Client: The target is a serine-threonine/tyrosine-protein kinase catalytic domain-containing protein from fabids: MLKINAKSDVYSYGVVLLEIITRKRPVDPSFTDGQHVIQWVRGHLKSKKDPVEILDPKLQGYPDTQIQEMLQALGISLLCTSNWADDRPTMKDMMALLREI

The starting nanobody, numbered sequentially like the target, is: QVQLQESGGGLVQPGGSLRLSCAASGFTYFDYAMGWFRQAPGKEREFVAASFPIGGRTNYADSVKGRFTISTDNAKNTVYLQMNSLNSGDTAVYYCAAGLVGSGRLRKVDDVDYWGQGTQVTVSS

Predicted starting complex, target first:
């Protein structure tokens, strides 16, 4: 049985959360150069494009408060997928952050 | 669009103290590490301190450890830099900086996504 540390589990849940938010696969055919969804999201934000464009298109037309909640979930997913394990939340902290949405 | 606004700079005597503030406005719903960089005349912009939203982690440049303290008020999206025991080497324009969590550790200029306009700190002899 492989031993999986808690920070590795949080990373995996972060990727799942990104899939839910964006409706993209981790390596989605629509991405250029075979990039991972994390790279795609971070590249979009680094280009200072509207973060709403990252969200599932079916969310367009929703009230601003629900869009804001989805963008907060996006931020949590970025924390969970931090390059450094020490910067990632614990599973408990992640669940608490998600519950507050 | 995220905007960072510094305040609290000024003229201070050696050994004195200043407290800098940086408020984020137009915030876009993302968690950012926040921190401070500084630029002395004729020098490159250098890291001073950073604060991270999870775990309360802070990092400091070696030249300011023990003298400067970074803190945050997350409810107000504000970061503070308490600067004590100031000396002439601390004279610089201080810039508030924000970097998207998880892509960098806000230790290098390349880690910064948003800059403030800067506030002058001058330590007079």
């Amino acid at each position: 049985m492989l031993k999986i540390n808690a920070k590795s589990d949080v990373y995996s849940y972060g990727v799942v959360l990104l899939e839910i938010i964006t409706r993209k696969r981790p390596v989605d055919p629509s991405f250029t150069d075979g990039q991972h969804v994390i790279q795609w999201v971070r590249g979009h934000l680094k280009s200072k494009k509207d973060p709403v464009e990252i969200l599932d298109p079916k969310l367009q037309g929703y009230p601003d408060t629900q869009i804001q909640e989805m963008l907060q979930a996006l931020g949590i997913s970025l924390l969970c997928t931090s390059n450094w394990a020490d910067d990632r939340p614990t599973m408990k902290d992640m669940m608490a952050l998600l519950r507050e949405i | 669009q995220v905007q960072l606004q510094e305040s609290g700079g000024g003229l201070v005597q050696p050994g004195g103290s200043l407290r800098l503030s940086c408020a984020a406005s137009g915030f876009t719903y993302f968690d950012y590490a926040m921190g401070w960089f500084r630029q002395a005349p004729g020098k490159e912009r250098e890291f001073v301190a950073a604060s991270f939203p999870i775990g309360g982690r802070t990092n400091y440049a070696d030249s300011v450890k023990g003298r400067f303290t970074i803190s945050t008020d997350n409810a107000k999206n504000t970061v503070y830099l308490q600067m004590n025991s100031l000396n002439s080497g601390d004279t610089a324009v201080y810039y508030c900086a924000a970097g998207l969590v998880g892509s960098g550790r806000l230790r290098k200029v390349d880690d910064v996504d948003y800059w403030g306009q800067g506030t002058q700190v001058t330590v007079s002899s």

Consultant: Every structure and binding outcome here is computed rather than measured.

Client: I need a binder at least as good as the starting one. Does mutating its Ile54 to Leu and Ser103 to Gly clear that bar?

Consultant: Yes, it is predicted to match it. Leu54 still touches target Leu79, trading Pro89 for Leu97. Gly103 loses contact with target Arg42 but keeps the backbone hydrogen bond to Asn83, which needs no side chain. The start remains the incumbent.

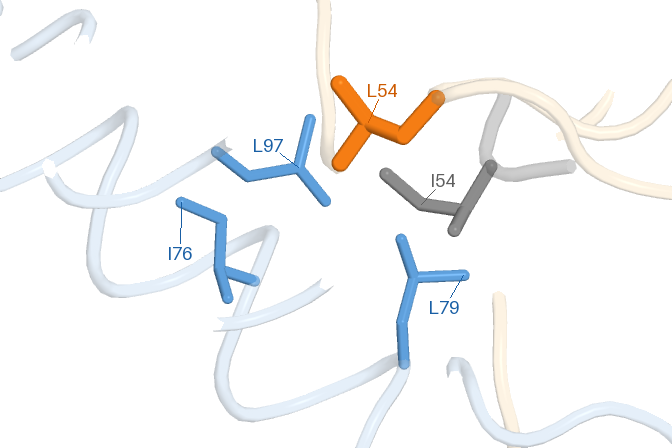
Binder Ile54 (gray) to Leu (orange), with target Ile76, Leu79 and Leu97 in blue. In every panel, a dashed line is a polar contact in that particular model; the text follows the consensus of the predictions, so the two can differ.

Client: Say we engineer in Tyr29 to Phe, Arg57 to Gly and Asp113 to Lys. Gain, loss, or no real change?

Consultant: A large predicted loss, with no reliable model of the complex. Asp113 forms a salt bridge with target Lys46 and sits by Lys48, so lysine there plausibly brings repulsion, though the other mutations may contribute.

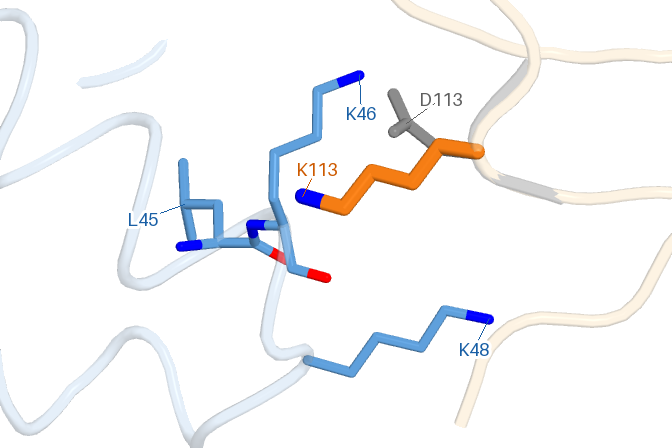
Binder Asp113 to Lys, overlaid on the incumbent's pose by target Lys46 and Lys48.

Client: Phe30 to Trp, Arg57 to Tyr and Ser103 to Thr: keep or toss?

Consultant: Toss; predicted binding worsens, and the binder's placement is uncertain. Phe30, in CDR1, nestles against target Leu45, Pro51, Leu74 and Gly75, where tryptophan may be too bulky.

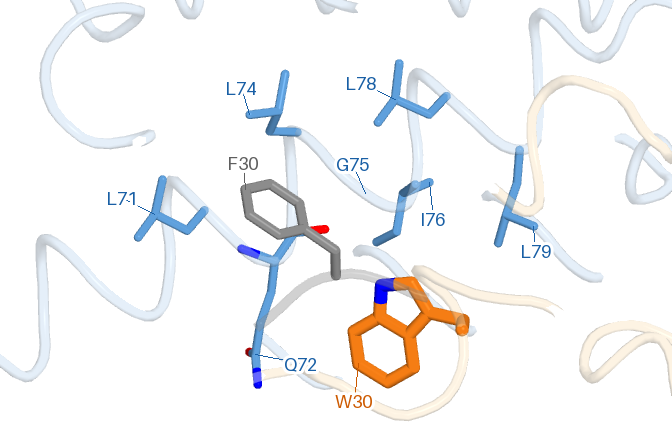
Binder Phe30 to Trp, overlaid on the incumbent's pose by target Leu74 and Gly75.

Client: Do Arg105 to Leu and Asp113 to Glu make the association less stable?

Consultant: Yes, it is predicted to be less stable, with no trustworthy structure. Leucine cannot reproduce Arg105's salt bridge to target Asp87, and the longer glutamate may meet target Lys46 less well.

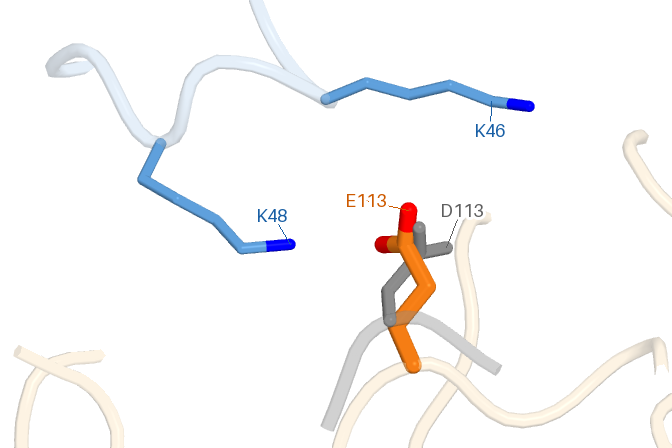
Binder Asp113 to Glu, with target Lys46 and Lys48.

Client: Is a design with Pro53 to Leu and Val101 to Leu at least as good as the incumbent?

Consultant: No, it is predicted to fall short, and its binding geometry is unresolved. Val101, in CDR3, fits against target Leu78 and Leu79, perhaps too snugly for leucine. Pro53 makes no lasting contact but could influence CDR2's shape.

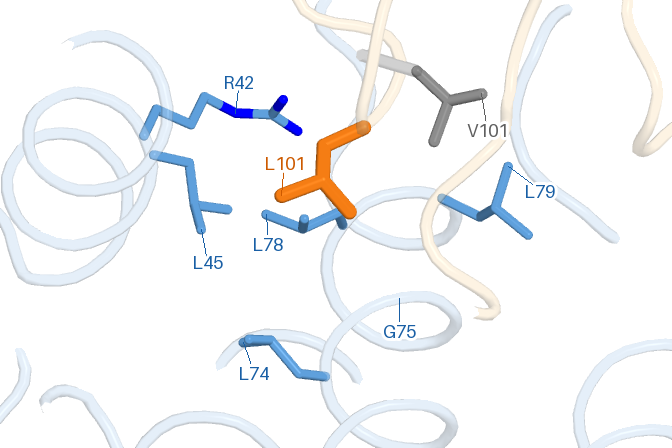
Binder Val101 to Leu, overlaid on the incumbent's pose by target Leu78 and Leu79.

Client: Suppose we introduce Gly102 to Tyr and Asp113 to Gln. Gain, loss, or neither?

Consultant: A large computed loss, without a dependable pose. Gly102 hydrogen-bonds backbone to backbone with target Asn83, an approach that a ring could obstruct. Glutamine also removes the charge that pairs with target Lys46.

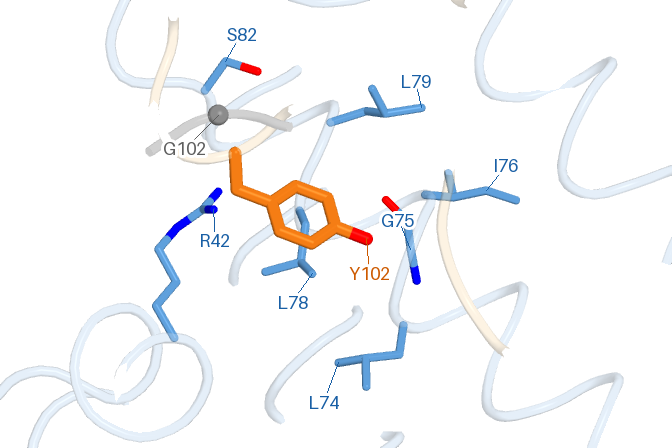
Binder Gly102 to Tyr, overlaid on the incumbent's pose by target Arg42, Leu78 and Ser82.

Client: Tyr29 to Arg and Gly104 to Val: keep or toss?

Consultant: Either; predicted binding is about the same, so the incumbent stays. Position 29 lets go of target Gln68 and Leu71, while 104 still only grazes Trp84. Perhaps compensating, binder Thr28 reaches target Leu71 and binder Ser103 hydrogen-bonds to Arg42.

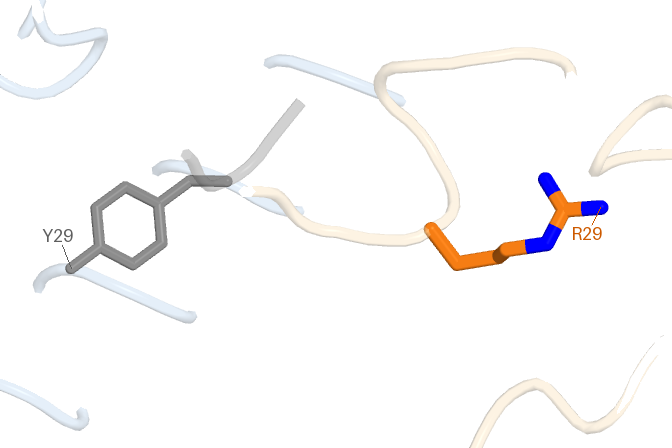
Binder Tyr29 to Arg, with no target residue close enough to draw.

Client: Do Phe30 to Trp and Gly102 to Gln destabilize the complex?

Consultant: Yes, greatly, by prediction. With no clear structure, I can only infer crowding, either in the hydrophobic patch around binder Phe30 or where the glycine meets target Asn83.

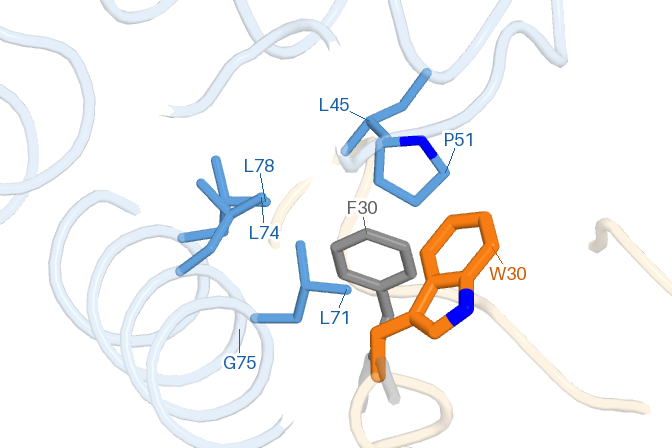
Binder Phe30 to Trp, with target Leu45, Pro51 and Leu74.

Client: Does a design with Val101 to Trp and Ser103 to His measure up to the incumbent?

Consultant: No, it is predicted to fall far short and cannot be placed reliably. The original residues hold their backbones against target Arg42 and Asn83, respectively. Two bulky rings may push those hydrogen bonds apart.

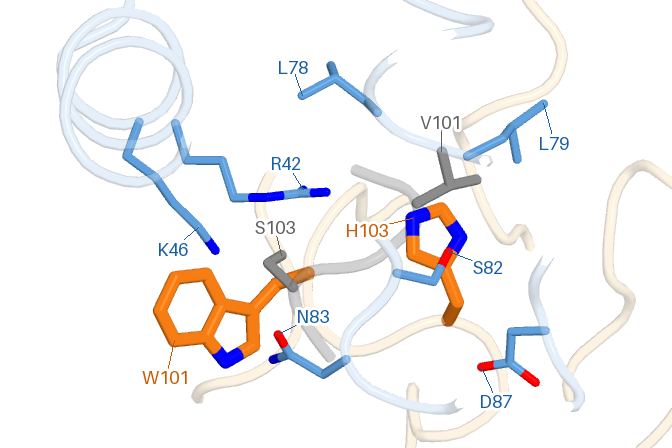
Binder Val101 to Trp and Ser103 to His, overlaid on the incumbent's pose by target Arg42, Leu79 and Asn83.

Client: Say we mutate Arg57 to Glu and Tyr114 to Asp. Gain, loss, or no real change?

Consultant: No real predicted change, and neither is carried forward. Arg57's glancing contacts with target Asp86 and Asp87 disappear, as does Tyr114's with Lys48. Both look dispensable, although a new hydrogen bond from binder Tyr32 to target Leu45's backbone may offset losses.

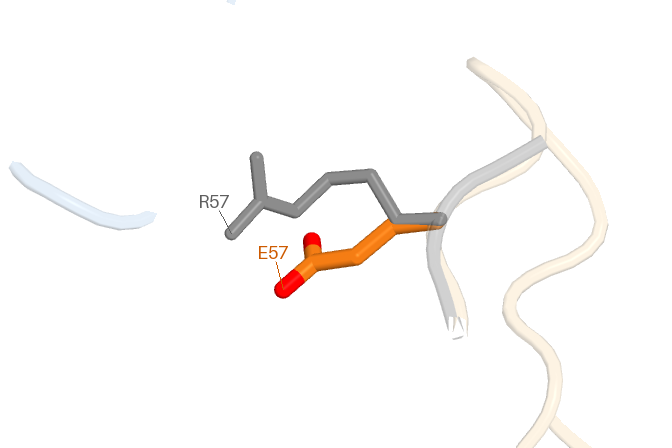
Binder Arg57 to Glu, with no target residue near enough to show.

Client: Pro53 to Ile and Gly102 to Lys: keep or toss?

Consultant: Toss; predicted binding is far worse, with no credible pose. Tyrosine, glutamine and lysine at 102 all accompany large losses. None is tested alone, but together they suggest little room beside target Asn83.

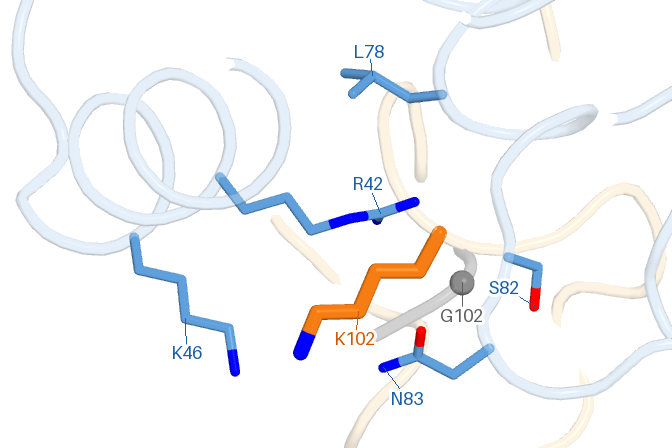
Binder Gly102 to Lys, with target Arg42, Ser82 and Asn83.

Client: Do Asp31 to Leu, Ile54 to Val and Ser103 to Glu make the association less stable?

Consultant: No, it is predicted to become more stable, making this the incumbent. Position 31 moves from target Leu79 to Pro51 and Leu74, a nonpolar surface that should suit leucine better than a charge. Val54 keeps target Leu79 and Pro89 and adds Leu97. Glu103 turns simple contact with target Arg42 into a salt bridge. Any of them could contribute.

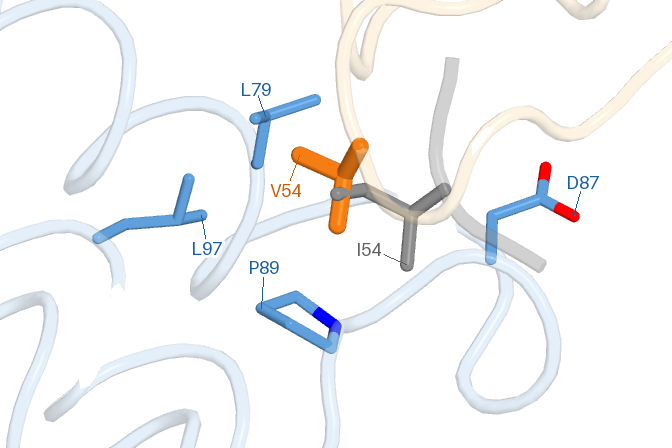
Binder Ile54 to Val, with target Leu79, Pro89 and Leu97.

Client: Does a design with Arg57 to Ser and Glu103 back to Ser clear that new bar?

Consultant: Yes, it is predicted to match the incumbent, which stays. Salt bridges from Arg57 to target Asp87 and from Glu103 to target Arg42 both vanish, while the backbone bond to Asn83 survives. That suggests the preceding gain owes more to binder Leu31 or Val54.

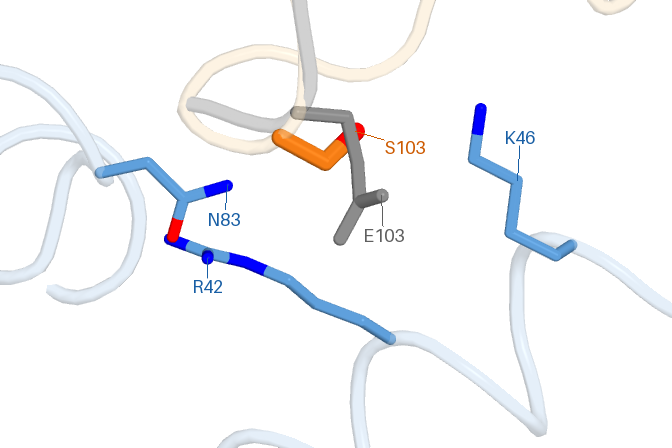
Binder Glu103 to Ser, with target Arg42, Lys46 and Asn83.

Client: Suppose we introduce Phe30 to Asn and Pro53 to Val. Gain, loss, or neither?

Consultant: A predicted gain, and both mutations are carried forward. Phe30 by now touches only target Gln72, whereas Asn30 hydrogen-bonds to Leu71's backbone. Val53 gives up proline's contact with target Leu79, but binder Phe52 settles against Leu79 and Asp87, and binder Leu31 reaches target Leu78. The benefit may partly come from neighbours repacking.

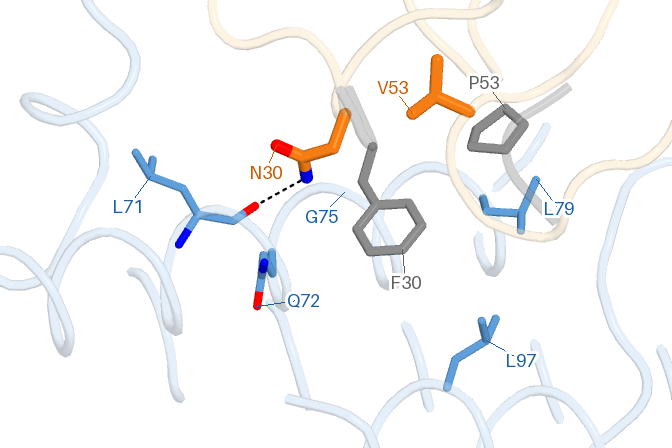
Binder Phe30 to Asn and Pro53 to Val, with target Leu71, Gln72 and Leu79.

Client: Val101 to Gln, Gly104 to Val and Arg105 to Tyr: keep or toss?

Consultant: Toss; modelled binding worsens sharply. Polar Gln101 keeps the backbone bond to target Arg42 but loses Leu78. Tyr105 still lies against target Trp84 but cannot form the Asp87 salt bridge. Val104, tolerated earlier, seems a less likely cause.

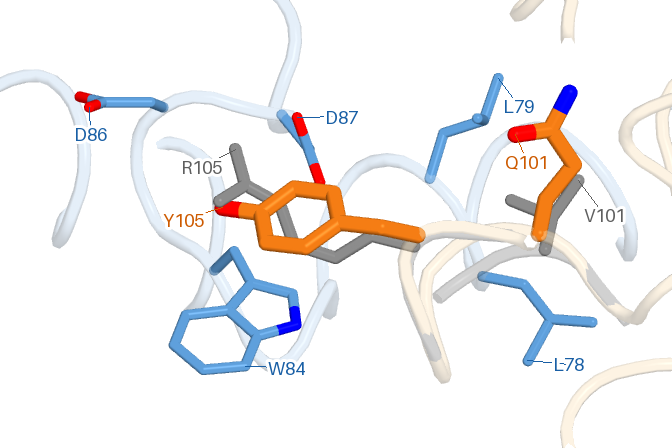
Binder Val101 to Gln and Arg105 to Tyr, with target Leu78, Trp84 and Asp87.

Client: Do Thr28 to Leu, Leu100 to Gln and Arg105 to Trp destabilize the complex?

Consultant: Yes, it is predicted to be far less stable. Position 28 still touches target Leu71, and Gln100 trades target Lys46 for hydrogen bonds to Arg42. Trp105 loses target Trp84 and replaces the Asp87 salt bridge with a hydrogen bond. The new bonds apparently cannot repay the lost charge pairing and packing.

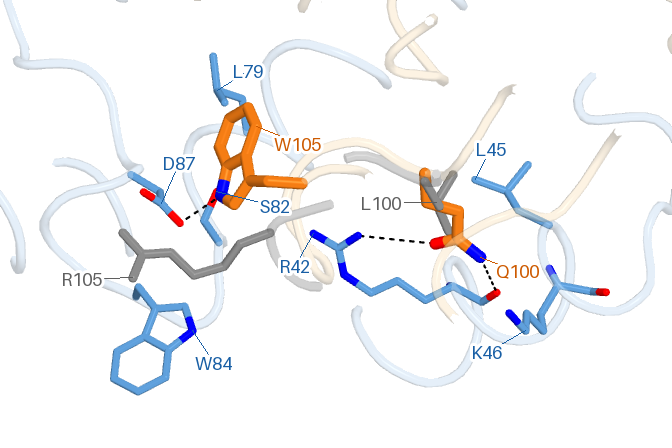
Binder Leu100 to Gln and Arg105 to Trp, with target Arg42, Leu45, Trp84 and Asp87.

Client: Is a design with Leu31 to Met and Gly55 to Ser at least as good as the incumbent?

Consultant: No, it is predicted to fall short. Met31 touches the same target residues as leucine, and position 55 remains marginal, so their contacts don't explain it. Elsewhere, binder Asn30 loses its hydrogen bond and Phe52 its packing, which may matter.

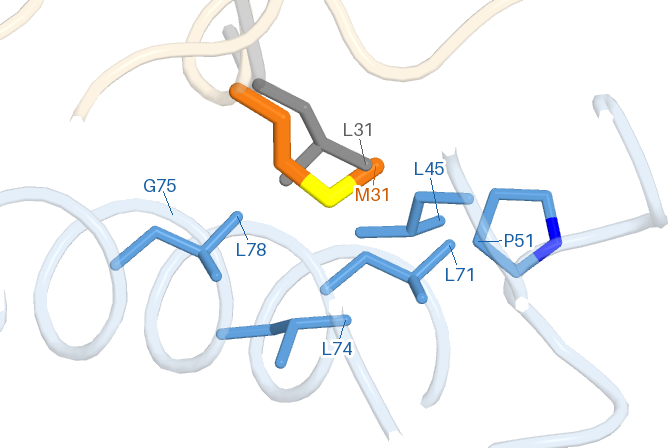
Binder Leu31 to Met, with target Leu45, Pro51, Leu74 and Leu78.

Client: Say we engineer in Arg57 to Ser and Lys108 to Arg. Gain, loss, or no real change?

Consultant: No real predicted change, so the incumbent stays. Serine removes a positive charge near target Lys7, apparently an unimportant repulsion. Position 108 has no lasting target contact either way.

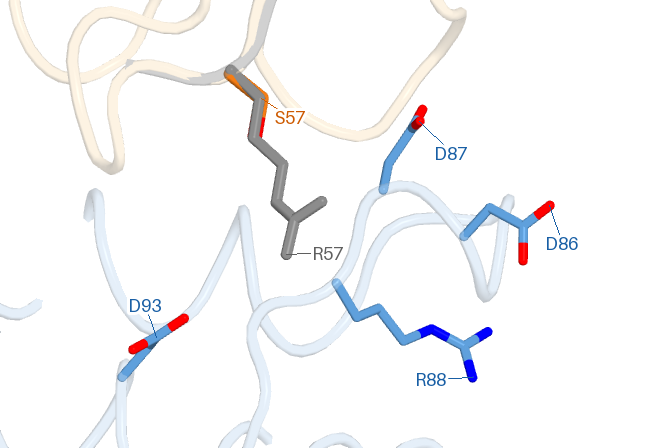
Binder Arg57 to Ser, with target Asp86, Asp87 and Arg88.

Client: Which design is best overall?

Consultant: The one carrying Phe30 to Asn, Asp31 to Leu, Pro53 to Val, Ile54 to Val and Ser103 to Glu. It has a confidently modelled interface and is predicted to bind far better than the start: QVQLQESGGGLVQPGGSLRLSCAASGFTYNLYAMGWFRQAPGKEREFVAASFVVGGRTNYADSVKGRFTISTDNAKNTVYLQMNSLNSGDTAVYYCAAGLVGEGRLRKVDDVDYWGQGTQVTVSS

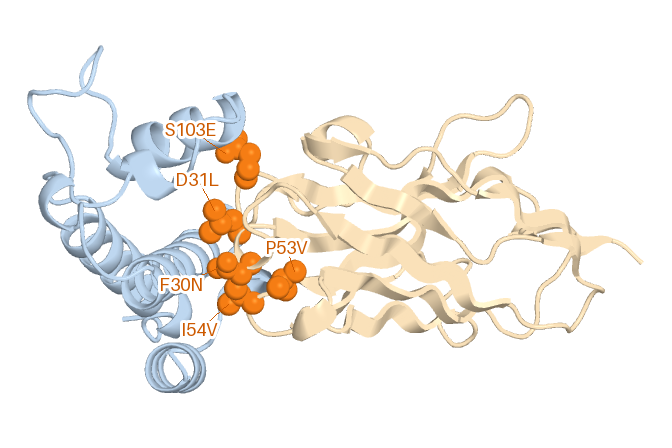
The final complex, with the target pale blue, the binder pale orange and mutated side chains as orange spheres.

Client: What does this target want from a binder?

Consultant: The predictions favor nonpolar side chains against its helices: binder Leu31 on target Leu45, Pro51, Leu74 and Leu78; binder Val54 on Gly75, Ile76 and Leu97; binder Phe52 on Leu79; and binder Val101 on Leu78 and Leu79. Alongside, binder Asn30 supplies a hydrogen bond to target Leu71's backbone.

In CDR3, they favor keeping Leu100 against target Leu45, Gly102 against target Asn83, and the salt bridges from Arg105 to target Asp87 and Asp113 to target Lys46. Charge at binder positions 57 and 103 appears optional.

They argue against tryptophan at binder position 30, larger or polar residues at 101, and replacing Gly102, Arg105 or Asp113. Because the mutations come in groups, each of these preferences remains an inference.